Shaping a minibinder for an acidic surface of a DUF4240 protein

The target was a DUF4240 domain-containing protein, or possibly one domain of it: MDETEFWEHVDAAREAAAGDPDEQADVLVERLTRLDPEAVTYFARHFEVRYRRAFQWDLWAAAWILLDGVSDDAFDAFRCWLIGQGRHVFEGAAHDADALAELLEDFDEELDGEAEDLGFAADEAYEQLTGGELPELGLPERSSDPAGAPLDLEDDTALAERLPRLWDRFRG

The starting design was a 71-residue minibinder: GRPLTEKEQHRLEYIAFMGRRHEYFRAKAAELEASGGPEEDLERARRKAATARDLHERHVENYPELVRSLQ

The binder presented two helices to a largely acidic surface. On helix 1, H10, Y14 and F17 gathered around target F120, while R11, R20, R21 and K28 formed salt bridges with target carboxylates. On helix 2, R44 and K48 paired with target E23, and L55, R58 and H59 converged on target E127. All structures and binding effects described here were computed predictions, and none was measured.

Round 1. For the E6->D/Y14->H/R58->F variant, predicted affinity declined. Binder E6 had hydrogen-bonded to the backbone of target R142, and Y14 and R58 had both engaged target E127. Shortening the first two side chains and removing the charge of the third may have undone these links, but the variant could not be placed reliably.

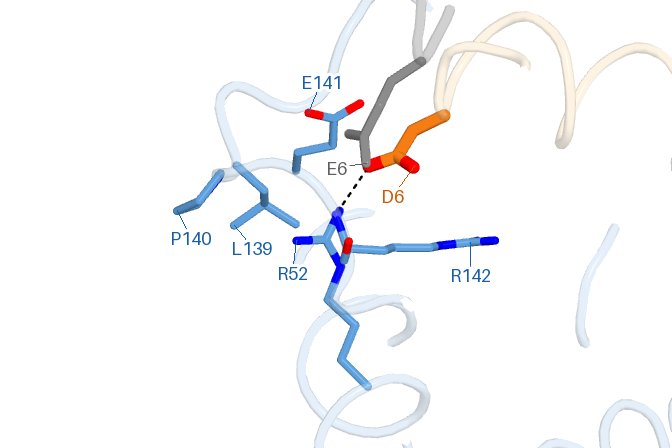
E6->D near target E141 and R142, with the old side chain in gray, the new one in orange and target residues in blue. Only one of the repeated predictions is pictured each time, with dashes for its possible hydrogen bonds; some don't hold up in repeat predictions, and the text doesn't count them.

Round 2. Introducing E6->R/E13->Y/Y14->S lowered predicted binding and left the pose uncertain. Binder E13 had only grazed the target, whereas Y14 had rested on target F120 and D123. Serine could not have covered that surface, although the charge reversal at binder position 6, near target R142, may also have mattered.

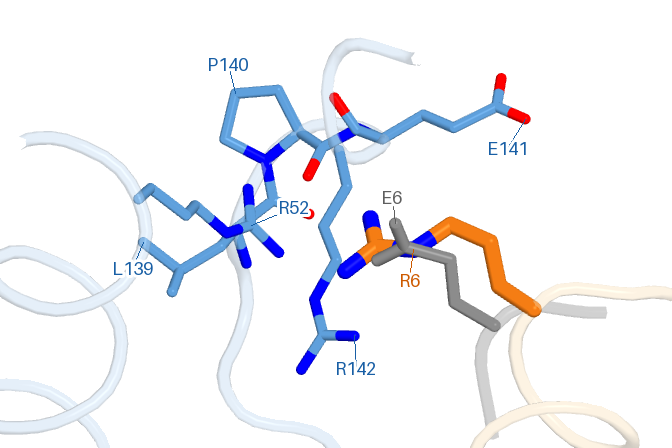
E6->R, overlaid on the earlier pose, near target E141 and R142.

Round 3. When R11->F/K48->R/R58->K was made, modelled affinity slipped. The original residues had formed salt bridges with target E133, with E23 and D26, and with E127, respectively. Phenylalanine removed one charge, and the other two mutations altered reach and hydrogen-bonding geometry. No dependable pose emerged to show which mattered.

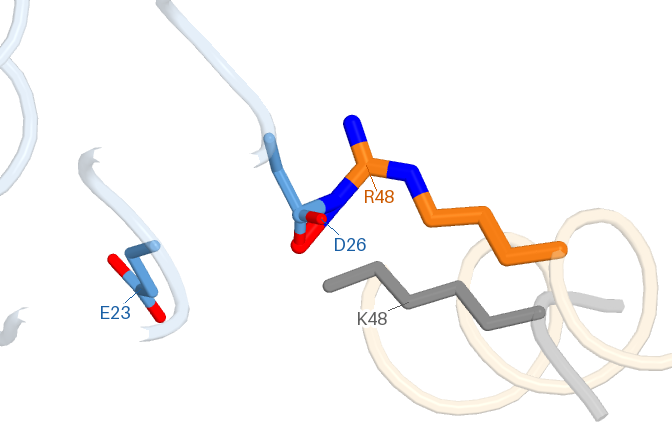
K48->R beside target E23 and D26.

Round 4. A16->G left the predicted hold on the target about as it was. Neither residue made a lasting contact from this helix 1 position, and elsewhere binder R58 lost its packing against target E127. Glycine offered the interface nothing new, and the starting design remained the current lead.

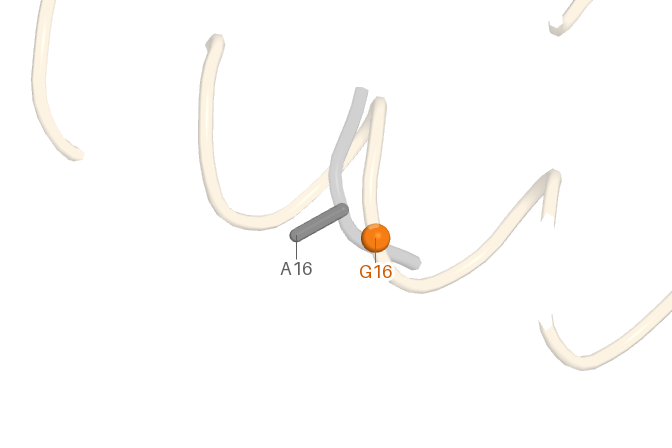
A16->G, with no target residue close enough to be drawn.

Round 5. For the M18->F variant, computed affinity improved. The methionine on helix 1 had found no stable partner, but the phenylalanine packed against target E124, as binder F17 now did too. A rigid ring probably suited the nonpolar stem of that glutamate better than a flexible chain. Binder R20 gained a salt bridge to target D117, although H10 lost its hydrogen bond to target D123 and E13 came close to the like-charged target D73. This variant became the current lead.

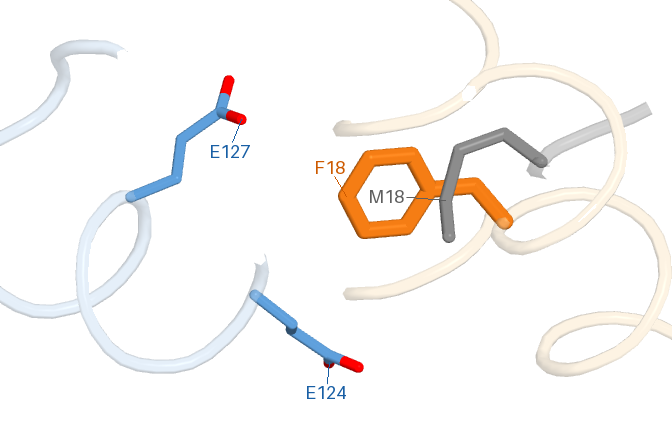
M18->F beside target E124 and E127.

Round 6. Introducing F25->K left predicted binding essentially intact. On helix 1, packing against target D26 gave way to a salt bridge with target E124. Binder F18 and Y24 gained packing, but K48 lost its salt bridge to target D26 and Y14 its bond to the backbone of target D123. Gains and losses apparently cancelled, and the current lead kept F25.

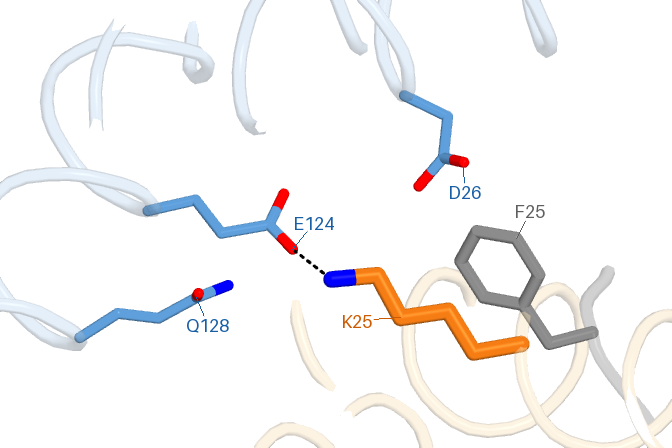
F25->K near target D26, E124 and Q128.

Round 7. With Y14->R/F17->L, expected affinity fell sharply, and no trustworthy pose was found. Both binder rings had packed on target F120, and Y14 had also hydrogen-bonded to target E127 and the backbone of target D123. Arginine matched the surrounding charge, but neither replacement offered a broad aromatic face, which plausibly cost the interface its center.

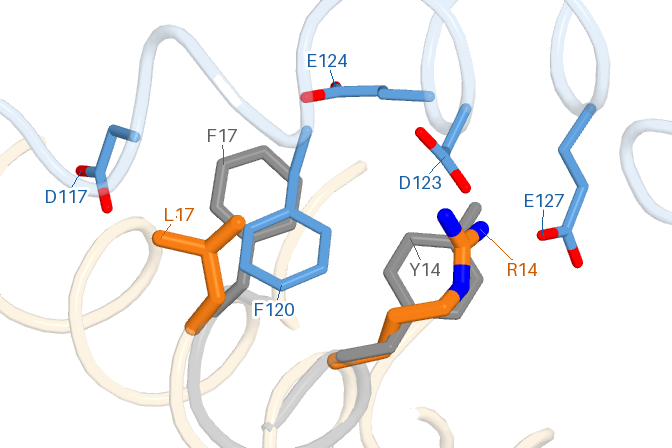
Y14->R/F17->L, overlaid on the earlier pose, near target F120, D123 and E127.

Round 8. F18->Y loosened the predicted hold relative to the current lead. The phenylalanine had packed on target E124, and the sole addition was a hydroxyl. That group may have been crowded, or shielded from water without a suitable partner, but the variant's placement was too uncertain to tell.

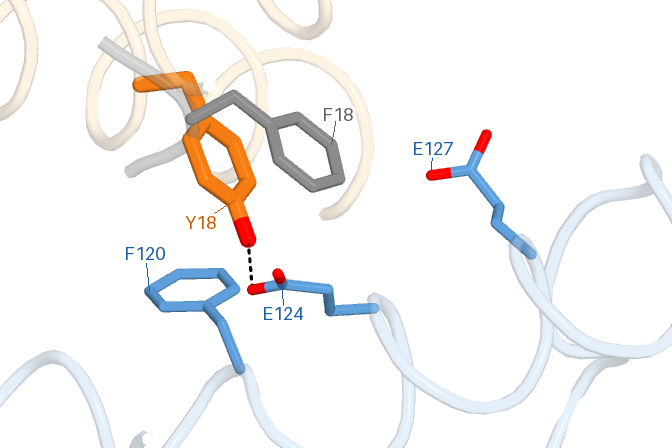
F18->Y near target F120, E124 and E127.

Round 9. For the K7->L/K28->R/Y63->M variant, predicted affinity declined. Binder K7 had only brushed target E136, K28 had paired with target E23, and the loop residue Y63 had hydrogen-bonded to target E133. Methionine could not supply that bond and leucine removed a positive charge. Either could have contributed, though the new contacts remained unresolved.

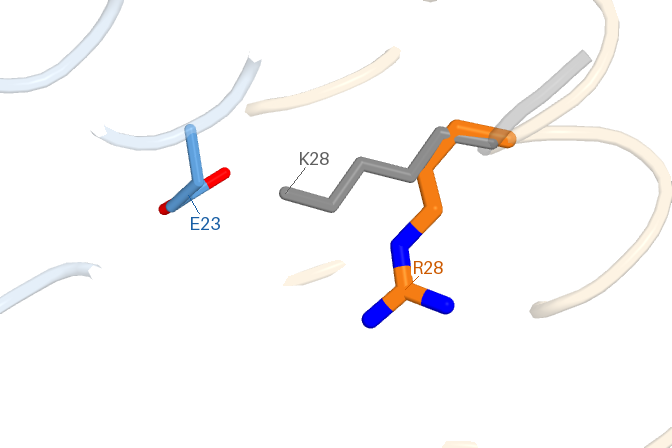
K28->R, overlaid on the earlier pose, beside target E23.

Round 10. Introducing R11->H/R21->F greatly lowered modelled binding and yielded no reliable pose. Binder R11 had formed a salt bridge with target E133, and R21 had bridged target D26 and E124. A short, mostly neutral histidine and an uncharged ring probably left these carboxylates without partners.

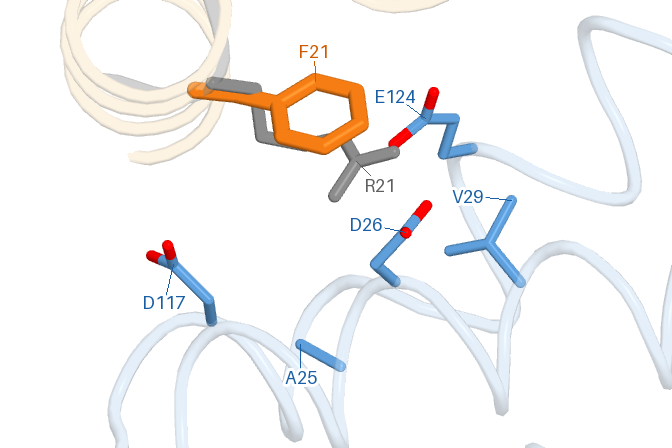
R21->F, overlaid on the earlier pose, near target D26, D117 and E124.

Round 11. When R11->Y/Y14->H was made, computed affinity dropped steeply. Tyrosine lacked the charge with which binder R11 had paired with target E133, and histidine was probably too short to both cover target F120 and reach target E127 as Y14 had. The pose was again unsettled, and the two effects could not be separated.

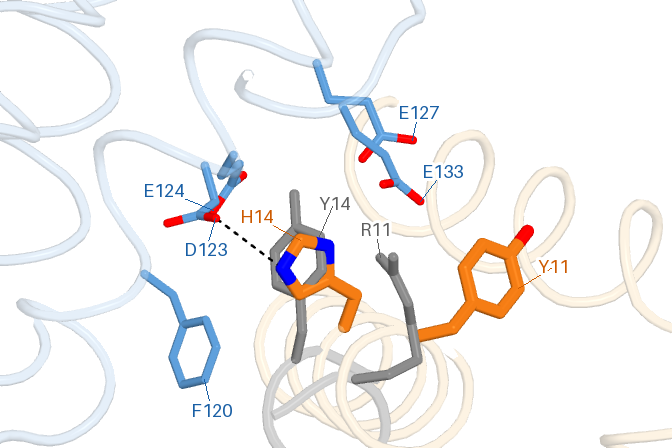
R11->Y/Y14->H near target F120, E127 and E133.

Round 12. E6->T/F18->Y/Y63->Q left the predicted hold far looser, with no credible placement. Threonine removed a binder charge that had sat near the like-charged target E141, which might have been expected to help. However, F18->Y had already been unfavorable alone, and the shorter glutamine may have missed the hydrogen bond from binder Y63 to target E133.

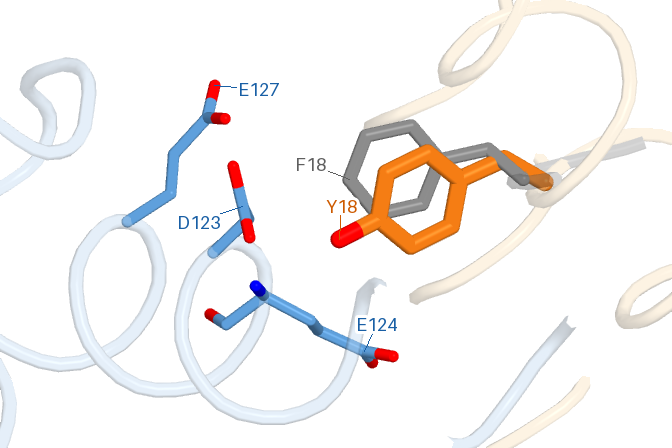
F18->Y, overlaid on the earlier pose, near target D123, E124 and E127.

Round 13. For the F17->Y variant, predicted affinity improved. The ring kept its packing on target D117 and F120, reached target E116, and exchanged packing on target E124 for a hydrogen bond to it. Binder H10 also regained its bond to target D123, and R21 replaced R20 as the partner of target D117. The same hydroxyl that had been unfavorable at binder position 18 thus found an acceptor one residue away, which likely explained the gain. This variant became the current lead.

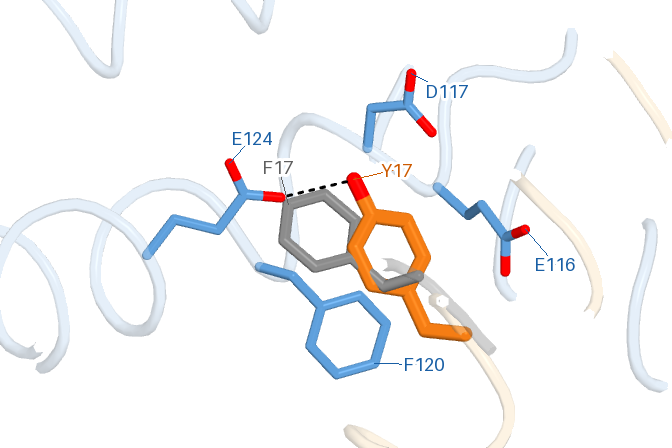
F17->Y among target E116, D117, F120 and E124.

Round 14. Introducing E13->R/V60->I raised predicted binding. The glutamate on helix 1 had made only glancing contacts, whereas the arginine formed a salt bridge with target D73 and packed on target F120. The pose shifted, with binder R20 now pairing with target D117 and R21 with target E124. Binder position 60, on helix 2, had no lasting contact before or after. The charge reversal was therefore the likelier cause, though it was never tested alone, and both mutations entered the current lead.

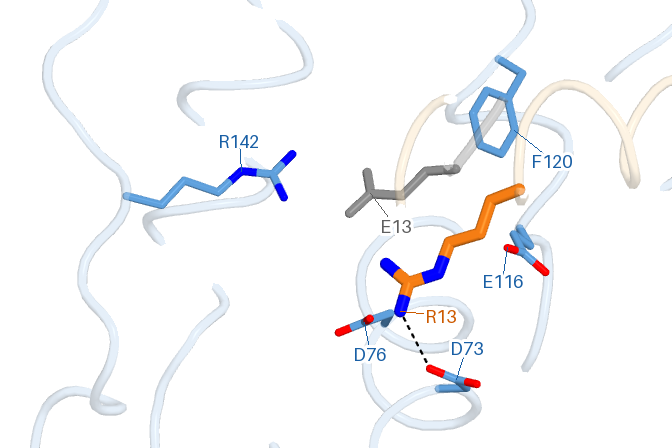
E13->R near target D73, D76 and F120.

Round 15. With T5->I/Q9->R/E57->R, modelled affinity climbed, and all three mutations were kept. These binder positions, in a loop, helix 1 and helix 2 respectively, made no persistent target contact in either form, so direct contacts did not explain the result. A more positive binder may have been drawn to the acidic surface at longer range.

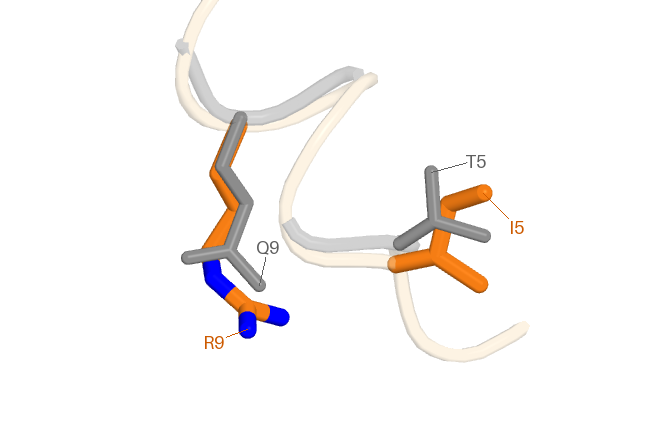
T5->I/Q9->R, with no target residue close enough to be drawn.

The round 15 design was the best overall, with a confidently modelled interface and far better predicted binding than the start. It carried T5->I/Q9->R/E13->R/F17->Y/M18->F/E57->R/V60->I, giving this sequence: GRPLIEKERHRLRYIAYFGRRHEYFRAKAAELEASGGPEEDLERARRKAATARDLHRRHIENYPELVRSLQ

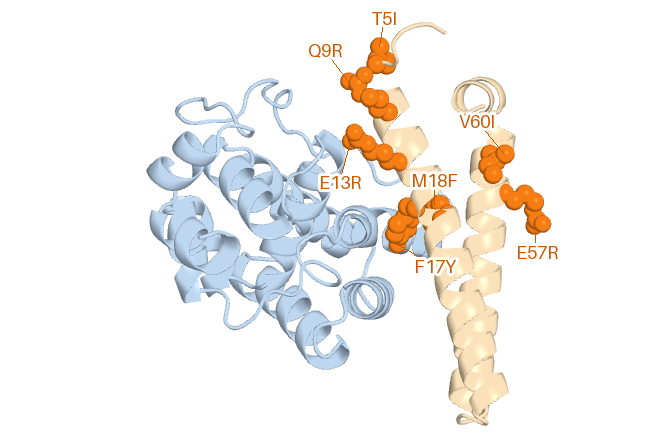
The final complex, with the target in pale blue, the binder in pale orange and side chains that differ from the start as orange spheres.

For this target, the predictions favored an aromatic center ringed by positive charge. Binder Y14 and Y17 covered target F120 while hydrogen-bonding to target E127 and E124, and position 18 preferred phenylalanine to methionine or tyrosine. Around them, long basic side chains met target carboxylates: R11 at E133, R13 at D73 and D76, R20 at E116 and D117, K28 at E23, K48 at D26 and E30, and R58 at E127. Binder R21 bonded to the backbone of target D22, H59 and Y63 hydrogen-bonded to target E127 and E133, and the acidic E6 paired with target R142.

The predictions argued against a hydroxyl on the ring at binder position 18. They also disfavored every variant that replaced binder R11, Y14, R21, R58 or Y63, although those mutations always came with others. Extra positive charge was no guarantee of improvement, since lysine at binder position 25 gained a salt bridge without any clear predicted benefit.